# Mutating a helical minibinder against a Paenibacillus LXG domain-containing protein

The target, an LXG domain-containing protein from Paenibacillus, or possibly one domain of it: MEKSIDVIRKVLELSDTCQQAIEHIKSMLNEGAFDQTTSLMSDTFEGFYQLEKALPSLKKQLSDHNIESLVLQLKQSFEQVVSAYEQGRRGLVQERIQFNLQPTFHNLHGELESILRPYTLS

The starting binder, 70 residues long: MSELEIAFLLVEIEYYPLYNRFRKIIKELSKKRPSGDSKLYKKLKEAIKELHDEIFELIEEEEKEERKKR

Backbone model:
């Protein structure tokens, strides 16, 4: 009965935590801790994967919204970040995160909050 | 299988190529002893597991309902 509400709460929590992780990675890069960012970035991507995996279970709540386009953009953002890491270019990694990944994730996070938060209020 | 399980498989198929690239990067950079013990790292892993568990329960509930045709 309230199973989809429980999923919604966990989606919102994970989305917020992923956003915090991206901000922390930006901070680590600013401090020169480049090598230490890779594990947290990989786990952030796993978090996004789990979010994407949850979205079909919320199709009714999300069906009239532009979530699929944001998910596609975010996949592209993660690919660009991975490519920058593979090139070993620290400045490019920082640029891809600051100007692509973080804004794109921020948009998805905002849409999920706007669409889904109301379902948790009773 | 259920439609939900099929959708999960499709997401999974798209996931692994990029996941494997991340794994390779971690291996190449881990020579410098990567730090995975931040509080945020643990919070992220817990949030991932909690959402995973909720989705899994939803699949089990859906399969039960489909079999309840008596």
């Amino acid at each position: 009965m309230e199973k989809s509400i429980d999923v919604i709460r966990k989606v919102l929590e994970l989305s917020d935590t992923c956003q915090q992780a991206i901000e922390h990675i930006k901070s680590m890069l600013n401090e020169g801790a480049f090598d230490q960012t890779t594990s947290l970035m990989s786990d952030t991507f796993e978090g996004f994967y789990q979010l994407e995996k949850a979205l079909p279970s919320l199709k009714k709540q999300l069906s009239d919204h532009n979530i699929e386009s944001l998910v596609l953009q975010l996949k592209q953002s993660f690919e660009q970040v991975v490519s920058a890491y593979e090139q070993g270019r620290r400045g490019l990694v920082q640029e891809r995160i600051q100007f692509n990944l973080q804004p794109t994730f921020h948009n998805l996070h905002g849409e999920l909050e706007s669409i889904l938060r109301p379902y948790t209020l009773s | 299988m259920s439609e939900l399980e099929i959708a999960f498989l499709l997401v999974e198929i798209e996931y692994y190529p990029l996941y494997n690239r991340f794994r390779k990067i971690i291996k190449e950079l881990s020579k410098k002893r990567p730090s995975g013990d931040s509080k945020l790292y643990k919070k992220l892993k817990e949030a991932i597991k909690e959402l995973h568990d909720e989705i899994f329960e939803l699949i089990e509930e859906e399969e039960k309902e489909e079999r309840k045709k008596r």

The site is helical, and the binder lays two helices across it. The first runs from target Pro56 over a largely nonpolar patch, formed by Tyr49, Phe45, Phe78 and Val82, to Thr38. The second follows target His24, Thr17, Leu14 and Ala54. Charged target residues, including Lys10, Asp43, Lys53 and Glu79, border these surfaces.

All structures and effects on binding described here are a prediction model's presumably reasonable estimates, and none has been measured. Mutations are always in the binder, and each variant is compared with the parent sequence, the best design up to that point.

## Leu4Ile+Glu12Asn+Ile48Leu

Computed binding goes down with Leu4Ile+Glu12Asn+Ile48Leu, and the starting sequence remains the parent. Binder Leu48 meets the same target residues as the isoleucine did, and Asn12 gains a hydrogen bond to target Tyr49. Position 4 keeps target Ser57 but loses Pro56, a loss of packing that may outweigh the new bond.

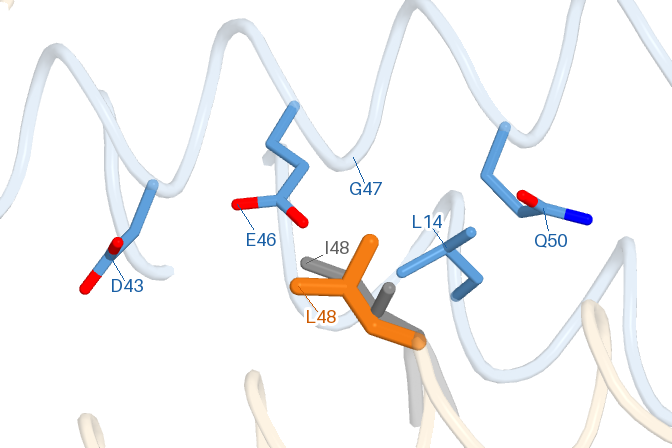
Ile48Leu beside target Leu14, Glu46 and Gly47, with the old side chain in gray, the new one in orange and target residues in blue. The close-ups each come from a single predicted structure, whose polar contacts are dashed; the text goes by what most predictions agree on, which may be fewer bonds.

## Leu29Phe+Lys45Arg+Ile59Val

The calculation favors Leu29Phe+Lys45Arg+Ile59Val, which becomes the parent sequence. Where binder Leu29 reached only target Thr38, the phenyl ring also covers Phe34 and Asp35. Binder Lys45 merely grazed target Asp43, whereas arginine, with its broad guanidinium group, forms salt bridges to Asp43 and Glu46. Either change could supply the gain; position 59 makes no lasting contact.

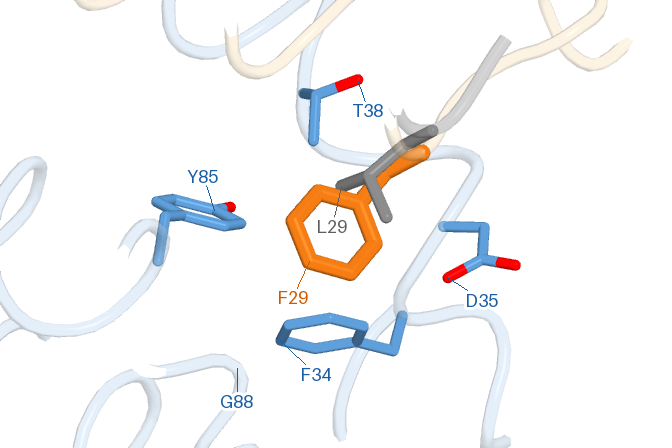
Leu29Phe with target Phe34, Asp35 and Thr38.

## Phe22Lys+Glu54Lys+Glu57Gln

By the model, Phe22Lys+Glu54Lys+Glu57Gln is less likely to bind, and it is dropped. Binder Phe22 lies against target Met41, Ser42, Phe45 and Val82; lysine retains only Phe45 of these, while pairing with Glu46. Binder Lys54 turns a repulsion from target Asp6 into a salt bridge, and position 57 loses only a faint contact. The new ion pairs apparently cannot repay the lost aromatic packing.

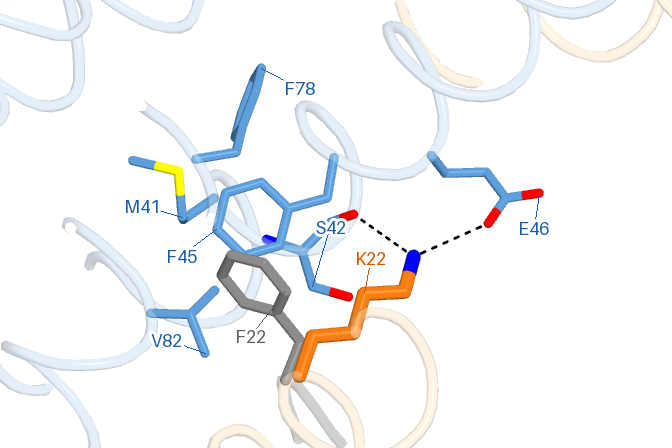
Phe22Lys among target Met41, Phe45, Glu46 and Val82.

## Val11Ile+Phe29Val+Lys43Ser

Val11Ile+Phe29Val+Lys43Ser leaves computed binding about the same, so the parent sequence stands. Binder Ile11 keeps valine's target partners, Tyr49, Glu52 and Lys53. The smaller Val29 gives up target Phe34 and Thr38, and Ser43 hardly reaches target Thr17. Either these losses cost little or the larger residue at position 11 offsets them.

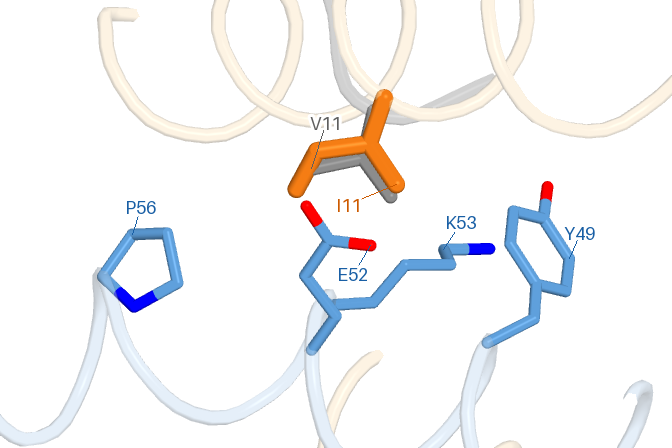
Val11Ile facing target Tyr49, Glu52 and Lys53.

## Val11Ile+Tyr19Met+Phe56His

With Val11Ile+Tyr19Met+Phe56His, computed binding goes up, and all three mutations pass into the parent sequence. Binder Tyr19 only brushed target Phe45, but flexible methionine settles against both Phe45 and Tyr49. Binder His56 adds a hydrogen bond to target Lys53, while Ile11 keeps the same neighbors. The binder's unchanged Tyr15 also gains packing on target Phe48 and a hydrogen bond to Glu52. The credit cannot be assigned to one mutation.

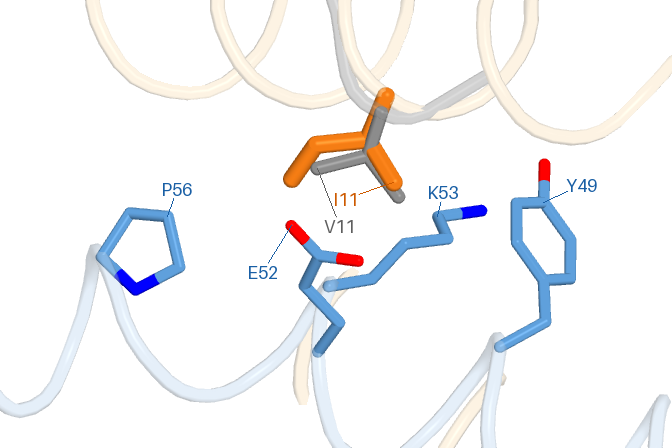
Val11Ile near target Tyr49, Glu52, Lys53 and Pro56.

## Glu3Pro+Glu12Ser+Leu18Phe

Glu3Pro+Glu12Ser+Leu18Phe is disfavored by the calculation and set aside. Binder Phe18 finds no partners beyond those of leucine, and Ser12 largely withdraws from target Tyr49. Binder Leu4 and Ala7 both leave target Pro56. Proline may disturb the start of the helix, or the bulkier ring may shift its seating.

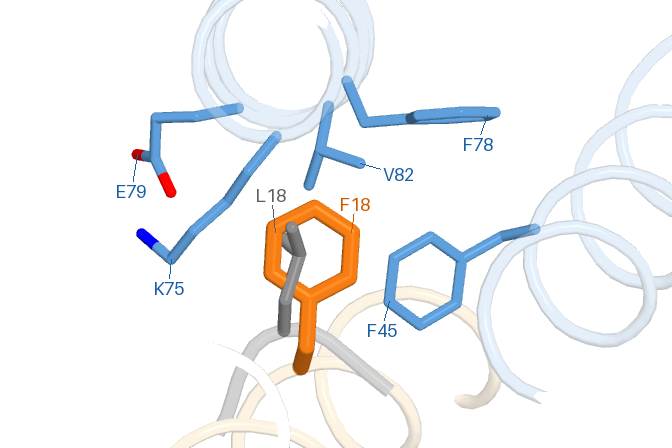
Leu18Phe among target Phe45, Phe78, Glu79 and Val82.

## Ile25Leu+His52Asp+Ile55Ser

The model rates Ile25Leu+His52Asp+Ile55Ser less likely to bind, and the parent is retained. Binder position 25 trades target Thr38 for Glu86. Binder Asp52 forms a salt bridge with target Lys53, which loses its hydrogen bond to binder His56. Serine at 55 scarcely reaches target Val7 and Ala54, so reduced nonpolar packing is a plausible cost.

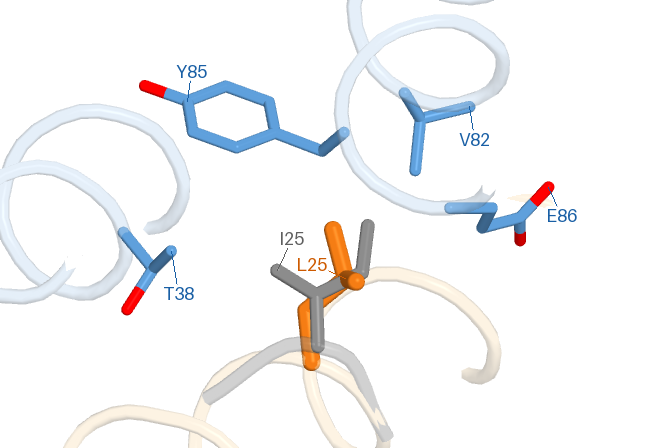
Ile25Leu with target Thr38, Val82, Tyr85 and Glu86.

## Tyr41Ser+Ala47Met+Glu60Met

Computed binding falls for Tyr41Ser+Ala47Met+Glu60Met, which is not kept. Binder Ser41 exchanges tyrosine's packing on target Ser39 and Leu40 for a hydrogen bond to Asp43. Binder Met47 extends beyond target Leu14 to Glu13 and Thr17, while position 60 stays out of contact. On the other helix, binder Tyr15 and Leu18 lose target Phe45, suggesting that the disturbance spreads across the interface.

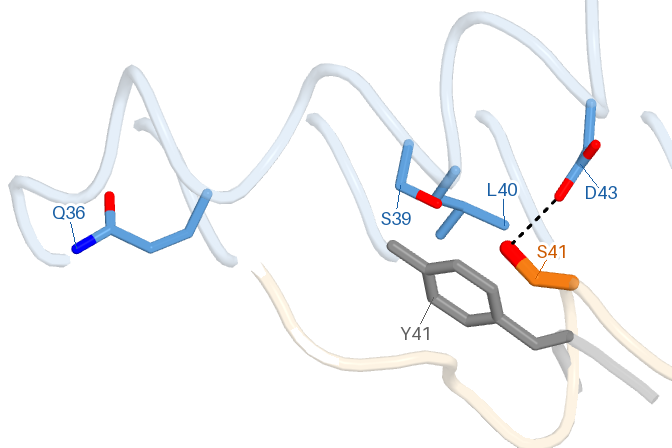
Tyr41Ser beside target Ser39, Leu40 and Asp43.

## Ser30Gly+Ala47Met+Ile55Lys

Ser30Gly+Ala47Met+Ile55Lys sends computed binding sharply down and is discarded. Binder Lys55 loses target Val7 and brings a positive charge close to target Lys53. Glycine gives up the light contacts of binder Ser30, and Met47 again reaches target Glu13. Binder Leu4 also moves from target Pro56 and Ser57 to Lys59 and Glu68. Repulsion where an aliphatic side chain once fitted probably contributes.

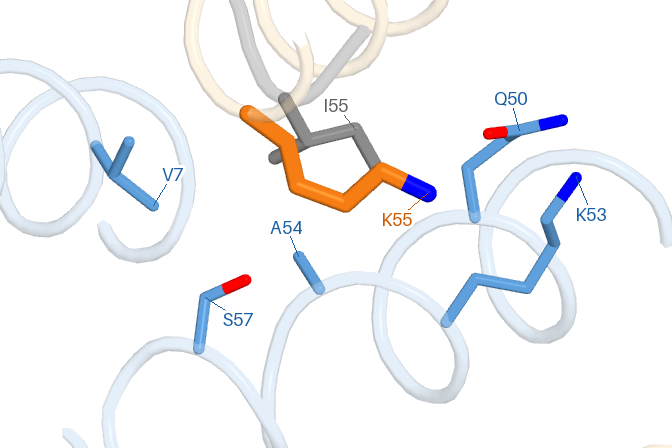
Ile55Lys near target Val7, Lys53 and Ala54.

## Leu4Val+Glu12Trp+Ile55Tyr

The calculation disfavors Leu4Val+Glu12Trp+Ile55Tyr, leaving the parent unchanged. The shorter Val4 loses the target altogether, and Trp12 simply replaces glutamate against target Tyr49. Binder Tyr55 hydrogen bonds to the backbone of target Lys53 and reaches Ser57, but leaves Val7. The salt bridge from binder Glu54 to target Lys10 also disappears. The larger rings seem not to make up for these losses.

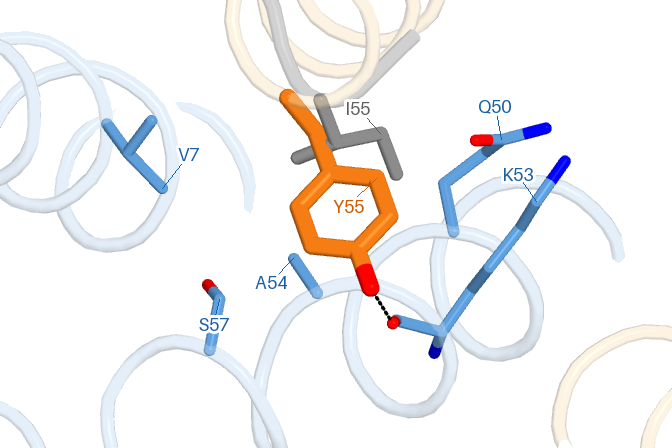
Ile55Tyr with target Val7, Lys53, Ala54 and Ser57.

## Tyr15Phe+Ile55Val+Leu58Ile

Tyr15Phe+Ile55Val+Leu58Ile is far less likely to bind, by the model, and is rejected. Without its hydroxyl, binder residue 15 cannot hydrogen bond to target Glu52. Binder Val55 and Ile58 both lose target Val7, and the start of the first helix slips off target Pro56. Each mutation is chemically conservative, but their effects may add up.

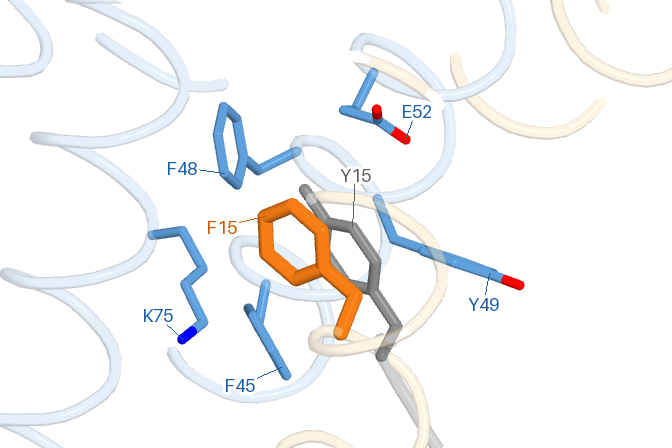
Tyr15Phe among target Phe45, Phe48, Tyr49 and Glu52.

## Ile26Lys+Leu44Tyr+Leu51Met

A large drop in computed binding follows Ile26Lys+Leu44Tyr+Leu51Met, so the parent stays. Binder Met51 loses target Leu51 and Ala54, part of the pocket around the original leucine. Binder Lys26 leaves target Thr38 and pairs with Asp43. Binder Tyr44 hydrogen bonds to the backbone of target Ala21, while binder Leu40 loses target Gln20 and Ala21, perhaps through crowding. The branched aliphatic residues appear to fit better as a set.

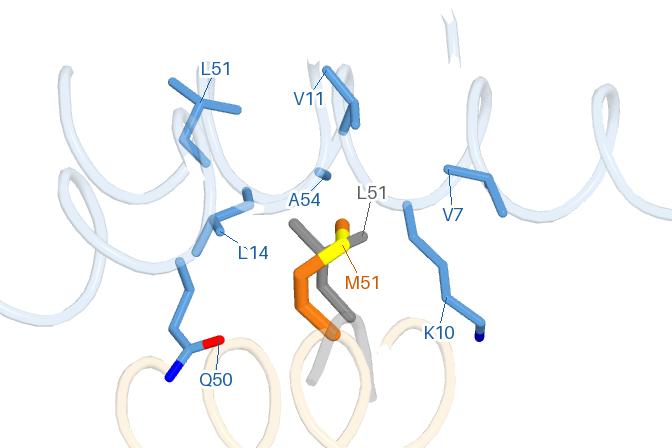
Leu51Met among target Val11, Leu14, Leu51 and Ala54.

## Leu18Asn+Leu40Ser+Tyr41Leu

Leu18Asn+Leu40Ser+Tyr41Leu lowers computed binding and is not carried forward. Binder Asn18 hydrogen bonds to target Glu79 but gives up Phe78 and Val82. Binder Ser40 loses target Gln20, Ala21 and His24, whereas Leu41 preserves tyrosine's partners. New hydrogen bonds form nearby, yet they probably do not compensate for uncovering nonpolar surface.

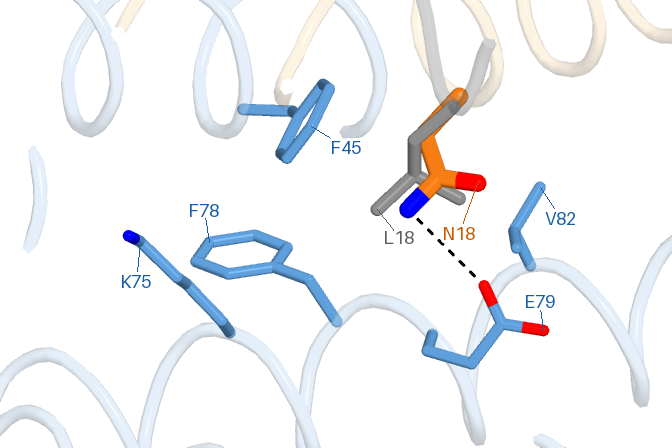
Leu18Asn facing target Phe45, Phe78, Glu79 and Val82.

## Ile11Leu+Ala47Phe+Glu57Trp

For Ile11Leu+Ala47Phe+Glu57Trp, computed binding goes down and the parent is kept. Binder Leu11 has the same partners as isoleucine, Phe47 adds target Glu13 and Thr17, and Trp57 reaches target Lys3. Meanwhile, binder Ala7 and Glu12 lose target Pro56 and Tyr49, respectively. These mixed changes do not clearly explain the result.

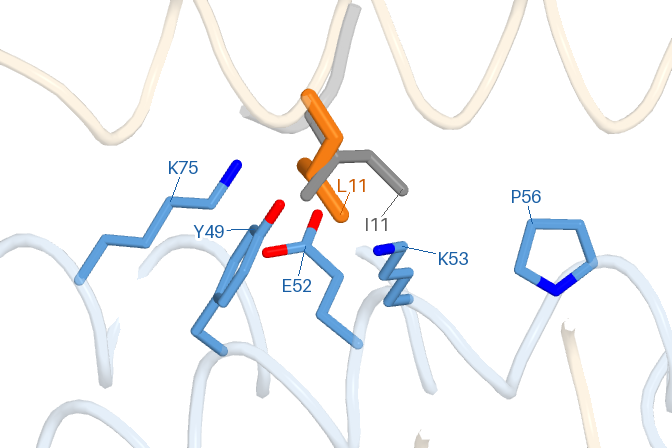
Ile11Leu beside target Tyr49, Glu52 and Lys53.

## Tyr15Ile+Phe29Trp+Leu40Tyr

The calculation strongly disfavors Tyr15Ile+Phe29Trp+Leu40Tyr, and it is dropped. Binder Ile15 loses both target Phe45 and the hydrogen bond to Glu52. Binder Trp29 adds target Tyr85, and Tyr40 swaps target Ala21 for target Leu40. As in the variant containing Tyr15Phe, the first helix leaves target Pro56, which suggests that Tyr15 helps position it.

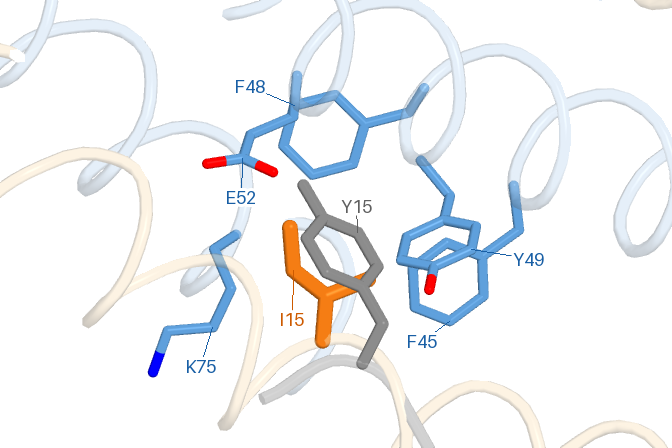
Tyr15Ile with target Phe45, Phe48, Tyr49 and Glu52.

## Glu14Trp+Phe29Glu+Leu44Glu

By the model, Glu14Trp+Phe29Glu+Leu44Glu is much less likely to bind, and the parent stands. The binder shifts on the target, and none of the new side chains holds a stable contact. Tryptophan removes the salt bridge to target Lys75. The glutamates replace nonpolar residues that lay against target Asp35 and Asp43, so charge repulsion may drive the movement.

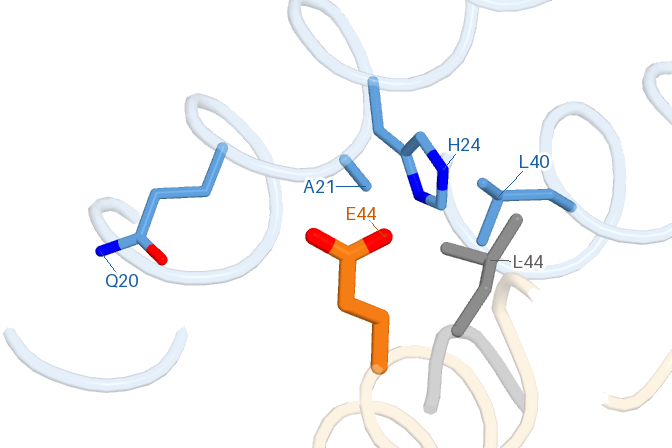
Leu44Glu near target Gln20, Ala21, His24 and Leu40, with the old binder superimposed on the new pose.

## Arg21Ile+Phe29Tyr+Arg45Phe

Arg21Ile+Phe29Tyr+Arg45Phe is disfavored by the calculation and left behind. Binder Tyr29 keeps the contacts of phenylalanine. Position 21, however, loses its salt bridges to target Glu79 and Glu86, and position 45 loses its bridge to target Asp43. The missing charge complementarity is the likelier cause.

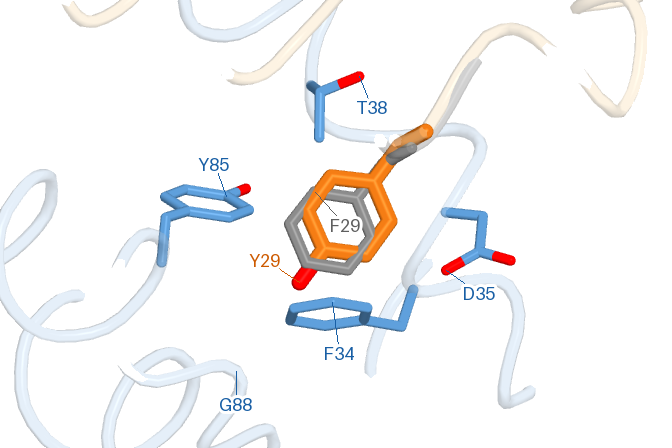
Phe29Tyr beside target Phe34, Asp35 and Thr38.

## Leu4Phe+Arg21Met+Arg45Tyr

Computed binding falls steeply with Leu4Phe+Arg21Met+Arg45Tyr, which is not adopted. The same arginine salt bridges vanish. Binder Phe4 reaches a broader patch that includes target Leu55, Leu62 and Glu68, while binder Phe8 and Ile11 lose target Lys53 and Tyr49, respectively. The ring may gain its contacts by drawing the helix out of place.

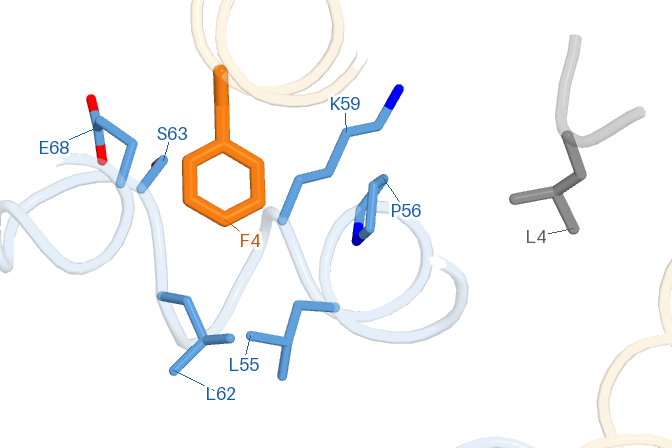
Leu4Phe among target Leu55, Pro56, Leu62 and Glu68, with the old binder superimposed on the new pose.

## The resulting design

The best design overall carries Leu29Phe+Lys45Arg+Ile59Val and Val11Ile+Tyr19Met+Phe56His. The calculation favors it over the start, and its interface is predicted with confidence.

Its sequence: MSELEIAFLLIEIEYYPLMNRFRKIIKEFSKKRPSGDSKLYKKLREAIKELHDEIHELVEEEEKEERKKR

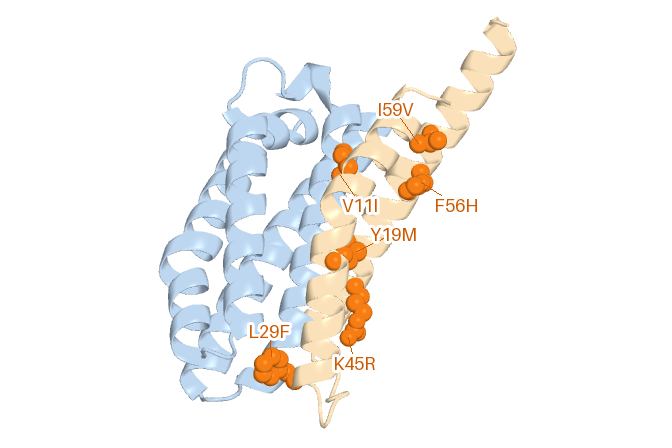
The whole final complex, with the target in pale blue, the binder in pale orange and side chains that differ from the start as orange spheres.

## What this target wants from a binder

Because the mutations come in groups, preferences at single positions are inferences. On the binder's first helix, the predictions favor continuous cover of the target's aromatic patch: Tyr15, whose ring packs there while its hydroxyl can reach target Glu52, followed by nonpolar Leu18, Met19 and Phe22. Aliphatic residues at 4, 11, 25 and 26 extend this face. Phenylalanine suits position 29, although valine is tolerated in one combination.

On the second helix, the predictions favor leucine at 40, 44, 51 and 58, with isoleucine at 55 against target Val7 and Ala54. At the edges, they favor arginine at 21 and 45, opposite target Glu79, Glu86 and Asp43, and a hydrogen-bonding histidine at 56.

Changes to avoid, by the model, include polar or charged residues at binder positions 18, 22 and 55, acids facing target Asp35 and Asp43, and replacement of Tyr15. Every variant that enlarges binder Ala47 or moves the first helix off target Pro56 is also disfavored. An added hydrogen bond or salt bridge does not raise computed binding in these variants when it comes at the expense of the central nonpolar packing.